Client: The target is a DUF1801 domain-containing protein from the Terrabacteria group: MAAPTTVDEYMAALPPERRAAVEHLRQTVRAAAPEATETISYLMPAFRTHGQFLVSFAAFKNHYSLFPASEAVIEALGEALTPYLAGKGTIRFPADTPIPTAIVTKIVKVRLAENEARAASEEVGERPRIPARTHPSEV

The starting nanobody, numbered sequentially, is: DVQLVESGGGLVQPGGSLRLSCAASESILRHFLIAWYRQGPGEQRELVAVILKSGDPAYADSVKGRFTISRDNAKNMVYLLMSNLRPEDTAVYYCNRDENAPWGQGTQVTVSS

Folding the sequences together gives this model.
Amino acid sequence: MAAPTTVDEYMAALPPERRAAVEHLRQTVRAAAPEATETISYLMPAFRTHGQFLVSFAAFKNHYSLFPASEAVIEALGEALTPYLAGKGTIRFPADTPIPTAIVTKIVKVRLAENEARAASEEVGERPRIPARTHPSEV
Amino acid sequence: DVQLVESGGGLVQPGGSLRLSCAASESILRHFLIAWYRQGPGEQRELVAVILKSGDPAYADSVKGRFTISRDNAKNMVYLLMSNLRPEDTAVYYCNRDENAPWGQGTQVTVSS
Repeated sequence: MAAPTTVDEYMAALPPERRAAVEHLRQTVRAAAPEATETISYLMPAFRTHGQFLVSFAAFKNHYSLFPASEAVIEALGEALTPYLAGKGTIRFPADTPIPTAIVTKIVKVRLAENEARAASEEVGERPRIPARTHPSEV
Repeated sequence: DVQLVESGGGLVQPGGSLRLSCAASESILRHFLIAWYRQGPGEQRELVAVILKSGDPAYADSVKGRFTISRDNAKNMVYLLMSNLRPEDTAVYYCNRDENAPWGQGTQVTVSS
């Protein structure tokens, strides 16, 4: 199989310990944003709400990355996010420690609120001034 | 409207190696995920590798272990090192930041004895 087309296919290609952690991320996103649609974008699991990119994540050699760390996410989480900020709009969780569910949940909820605000502004015909809208190609 | 230019293709025997380059006319590559795609004869364009702004790479299963994507932000370059090449890797290779961005000319890779 050349490239995964579903998150299940992505997961099947991971080592078991990486698969468990990525499945945890997937389920945390689903719980926090139950209406999100799941897909693959740029070879990585991605979620969308309100026609917009919500979050994406992937397993790497020594960490898991979660995208994006928008300005709103950084502001809302504050110092709780600092240990995980990798710069360039990326959040990294070391592979040797459990992924913090509460932090991921809060990230997703802030991102959901950003997407809802953007959708509301577009219905009124006003171009939204939402901080750093992130397309997967911009992470 | 930034142009990306692919180079480094050629004719190579099975098992051989090539390094492809992706260059931009402006120093902007560090701000984007860059992806390599390929299109074989009569085939749809397919994504084979990506490199994030962070330098983290991802690969399609068909090329894992054989291809290495890298970036050099100081030189405003992205590379695709292709090793252990097979006839099915024969294609025109393209780099791009977004499927909706303009495509370059690509660079032809031909793997044949």

Where does it sit?

Consultant: Its CDR2 and framework cover target Tyr42, Leu43, Met44, Phe60 and Phe67, with CDR2 also reaching Lys88 and Arg92. CDR1 and CDR3 meet the target's tail around Ser137. All structures and binding effects here are computed, not measured. Each candidate is compared with the template, the best design so far.

Client: What does L33S/D98N do?

Consultant: Predicted binding is much weaker. Leu33 in CDR1 rests against target Tyr42 and Ser137, while Asp98 in CDR3 only grazes them. The candidate has no reliable pose, perhaps because serine gives up hydrophobic contact, though either mutation could be responsible.

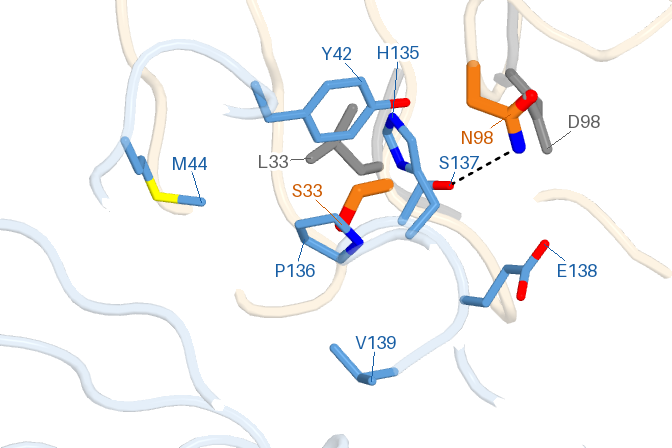
L33S/D98N near target Tyr42 and Ser137, with old side chains gray, new ones orange and target residues blue. Dashes in these pictures mark polar contacts in a single prediction; the description keeps to bonds found in a majority of the models.

Client: And L33Y/D98Q?

Consultant: Predicted binding is sharply reduced, again without a trustworthy pose. Tyrosine may be too bulky beside target Tyr42, but both candidates also remove Asp98's charge.

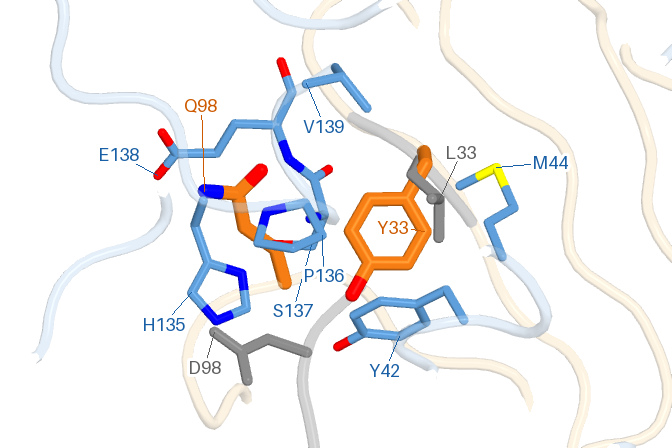
L33Y/D98Q laid onto the template's pose, near target Tyr42 and Ser137.

Client: What about K53T/P57L in CDR2?

Consultant: Predicted binding is essentially unchanged, so the template stays. Thr53 lacks lysine's contacts with target Glu138 and Val139 but hydrogen-bonds to the Lys88 backbone. Position 57 just brushes target Phe60 either way. New hydrogen bonds from binder Ser54 and Asp56 may offset the losses.

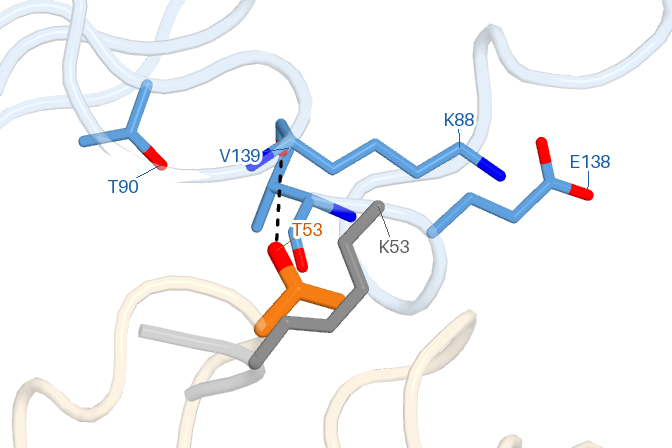
K53T with target Lys88, Thr90, Glu138 and Val139.

Client: How does S54G/Y59P fare?

Consultant: Predicted binding is far weaker, with no dependable pose. Ser54 only skims target Lys88 and Arg92, and Tyr59 skims Leu43, so contacts explain little. Flexible glycine or rigid proline could disturb CDR2's shape.

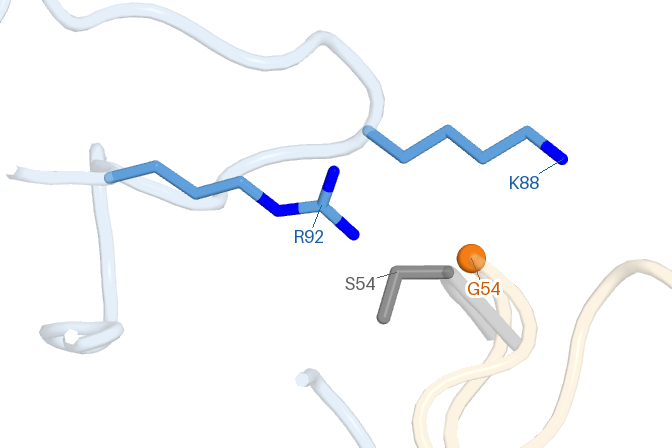
S54G beside target Lys88 and Arg92.

Client: And F32L/K53N?

Consultant: Predicted binding is stronger, and this becomes the template. The pose shifts: where Phe32 touched target Glu138, Leu32 nestles against Phe67, Gly89 and Pro136. Asn53 lets go of the tail and hydrogen-bonds to the target's Lys88 backbone, while binder Ser54 gains Ala86, Thr90 and Arg92. Together these apparently outweigh binder Leu52's lost contacts with Met44 and Phe60.

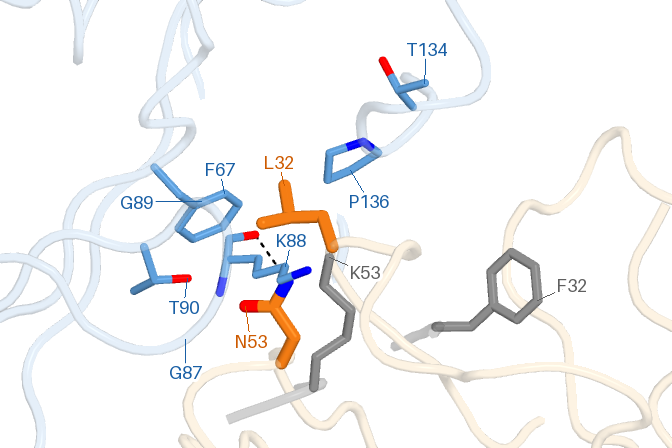
F32L/K53N with target Phe67, Lys88, Gly89 and Pro136.

Client: What happens with L29E/L32Q in CDR1?

Consultant: Predicted binding is greatly reduced, and no convincing pose emerges. Leu29 hardly meets target Lys88, so I suspect polar glutamine, a poor match for the Phe67 and Pro136 surface that Leu32 covers.

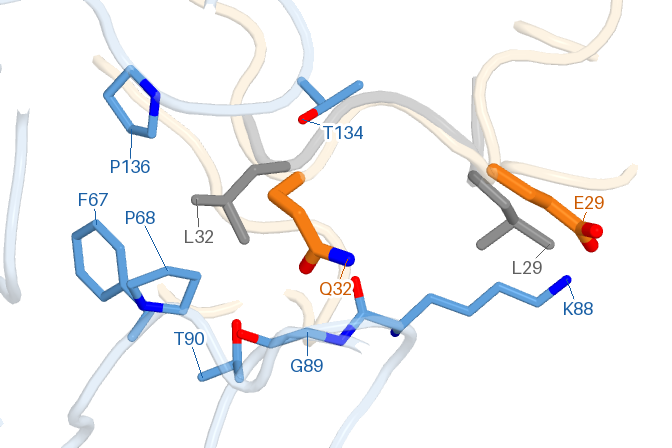
L29E/L32Q laid onto the template's pose, near target Phe67, Lys88 and Pro136.

Client: And L29F/A58V?

Consultant: Predicted binding is improved, and both mutations enter the template. Ala58 in CDR2 reached only target Leu43, whereas the larger valine also meets Met44 and Phe60. Phe29 makes no consistent contact, so filling that hydrophobic patch is the likelier cause. Binder Leu32 also picks up target Pro68, and Arg30 now lies near the like-charged Lys88.

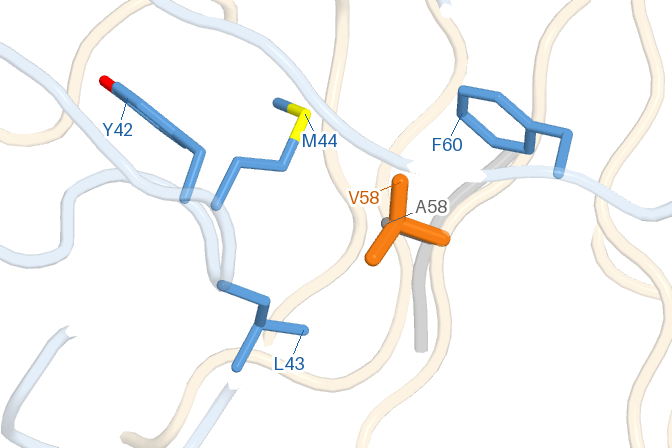
A58V with target Tyr42, Leu43, Met44 and Phe60.

Client: What about R30E/L32F/N53P/E99P?

Consultant: Predicted binding is weaker. Glu30 turns the repulsion with target Lys88 into a salt bridge, but Phe32 trades Phe67, Pro68 and Gly89 for Ala132. Proline cannot donate hydrogen bonds, and Pro53 loses asparagine's bonds to target Lys88 and Thr90. Position 99 in CDR3 remains barely in reach of Tyr42. The losses seem to outweigh the charge pairing.

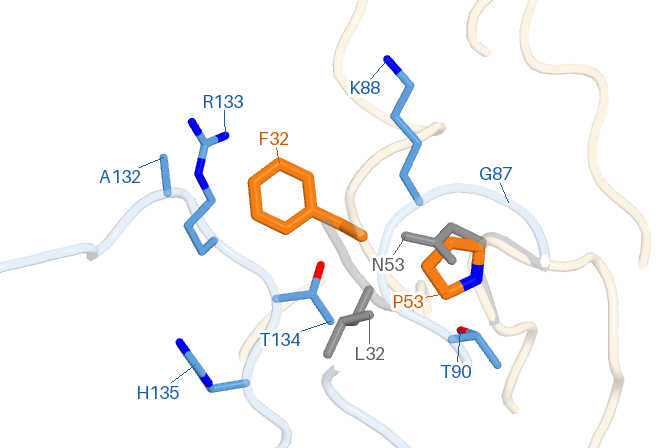
L32F and N53P with target Lys88, Thr90 and Ala132.

Client: And R30S/E99P?

Consultant: This also reduces predicted binding. Serine removes the repulsion with target Lys88, and Pro99 still only grazes Tyr42. The cost may lie nearby: binder Leu32 loses Pro68 and Gly89, and Asn53 loses its bond to the Lys88 backbone.

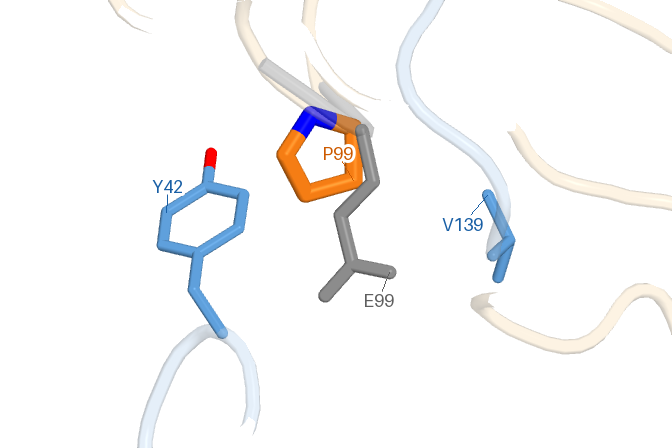
E99P with target Tyr42 and Val139.

Client: What does L52H/N53A do?

Consultant: Predicted binding is much weaker. His52 keeps leucine's contact with target Phe67 and adds Met44, but puts a polar ring on a greasy surface. Ala53 still touches target Lys88, without asparagine's hydrogen bonds to Lys88 and Thr90. Either could hurt.

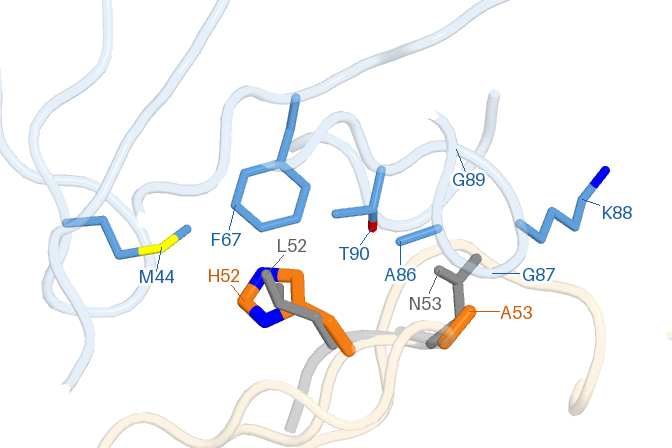
L52H/N53A with target Met44, Phe67, Lys88 and Thr90.

Client: And L33V/Y59L?

Consultant: Predicted binding is reduced. Val33 still meets target Tyr42 and Ser137, and position 59 stays marginal beside Leu43. The effect may be indirect, since binder Leu32 again loses Pro68 and Gly89, and Asn53 its Lys88 hydrogen bond.

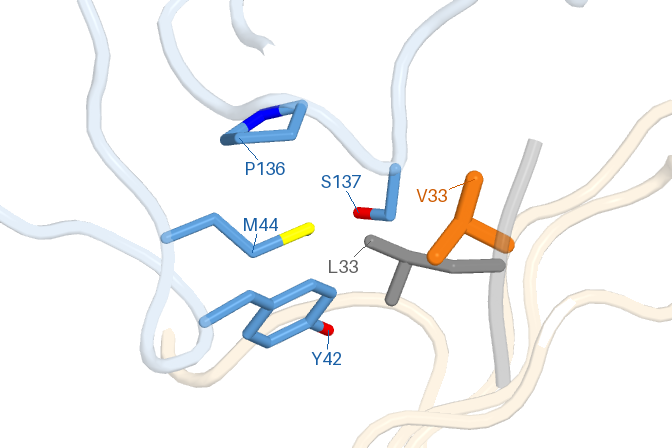
L33V with target Tyr42, Met44, Pro136 and Ser137.

Client: What about H31W/I34M/E99P/A101I?

Consultant: Predicted binding is stronger, and all four join the template. His31 only brushed target His135, while tryptophan's broad ring lies against Glu138. Pro99, in place of a glutamate grazing Tyr42, now rests on His135. Positions 34 and 101 make no lasting contact before or after. Binder Phe29 gains target Lys88 and Arg30 forms a salt bridge with Glu71, although Glu26 approaches the like-charged Glu138. Better coverage of the tail may help, but no single mutation earns the credit, and E99P also appears in two weaker candidates.

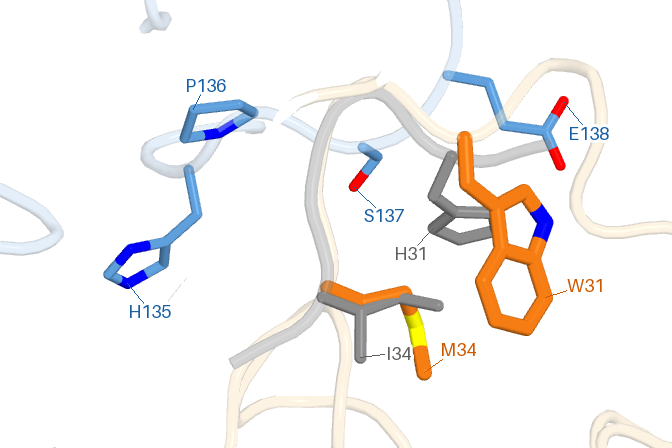
H31W and I34M near target His135, Pro136, Ser137 and Glu138.

Client: And L32F/N53K?

Consultant: Restoring these starting residues weakens predicted binding. Leu32 spans target Pro68, Gly89 and Pro136 through Val139, but in the shifted pose Phe32 keeps only Ser137 and Glu138. Lys53 adds hydrogen bonds to the tail, yet binder Arg30 loses Glu71 and Phe29 loses Lys88. The leucine and asparagine pair seems to seat CDR1 better.

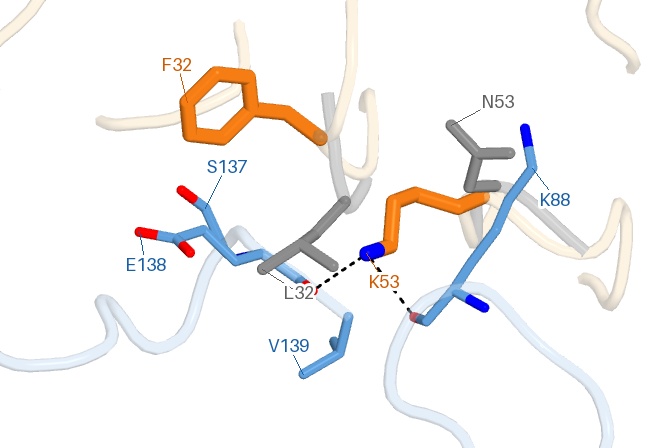
L32F/N53K with the old binder laid onto the new pose, near target Lys88, Ser137, Glu138 and Val139.

Client: How does S54E/D98Y fare?

Consultant: Predicted binding is far weaker, with no credible pose. In the template, Ser54 fits against target Ala86 and Thr90 and bonds through its backbone to Arg92, while Asp98 hydrogen-bonds to Ser137. Larger side chains may crowd either spot.

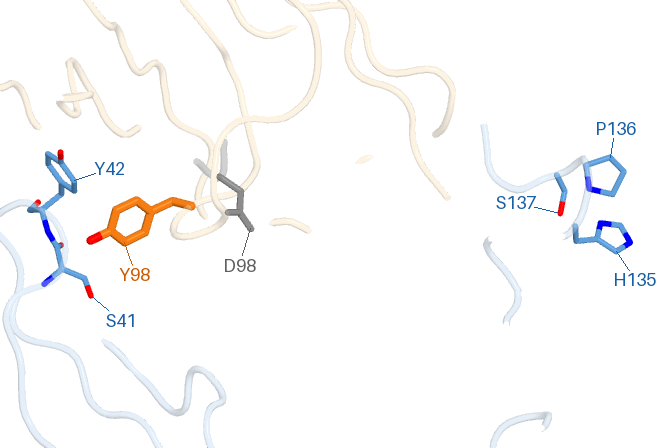
D98Y near target Tyr42, His135 and Ser137.

Client: And L52Y/Y59F?

Consultant: Predicted binding is greatly reduced. Like histidine, Tyr52 adds target Met44 to Phe67, while position 59 still scarcely reaches Leu43. Binder Arg30 loses Glu71, Leu32 loses Glu138 and Ala35 loses Tyr42, suggesting that a ring at 52 displaces other contacts.

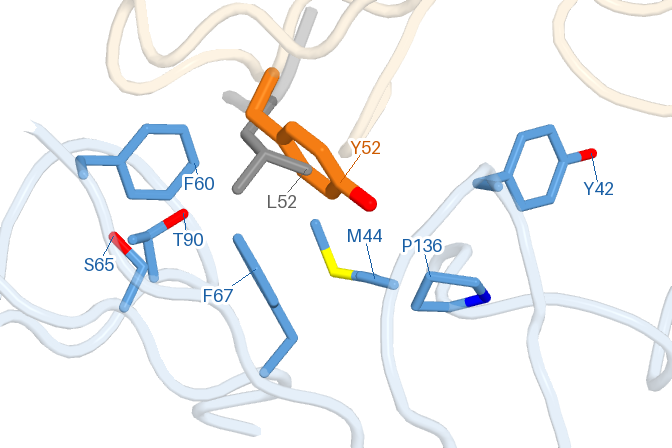
L52Y with target Met44, Phe60 and Phe67.

Client: Which design is best overall?

Consultant: The template carrying L29F/H31W/F32L/I34M/K53N/A58V/E99P/A101I, whose predicted binding is much stronger than the starting nanobody's, with a confidently modelled interface: DVQLVESGGGLVQPGGSLRLSCAASESIFRWLLMAWYRQGPGEQRELVAVILNSGDPVYADSVKGRFTISRDNAKNMVYLLMSNLRPEDTAVYYCNRDPNIPWGQGTQVTVSS

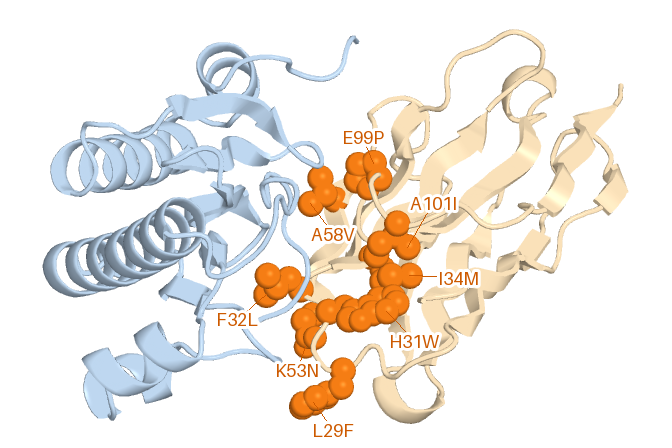
The final complex, with the target pale blue, the binder pale orange and side chains that differ from the start as orange spheres.

Client: So what does this target want?

Consultant: The predictions favor aliphatic side chains on its hydrophobic surfaces: binder Leu32 between target Pro68, Gly89 and the tail, Leu33 on Tyr42 and Phe67, Leu52 on Phe67, and Val58 on Leu43, Met44 and Phe60. Around these, they favor compact polar residues: Asn53 at the target's Lys88 backbone, Ser54 by Thr90, Asp56 pairing with Arg92, and Asp98 at Ser137. Binder Trp31 and Pro99 cover the tail, and Arg30 pairs with target Glu71.

They argue against rings at binder positions 32 and 52, polar residues at 32 or 33, and replacing Ser54, Tyr59 or Asp98, though each of those changes comes with another mutation. They also discourage buying one salt bridge or hydrogen bond at the expense of Leu32's packing.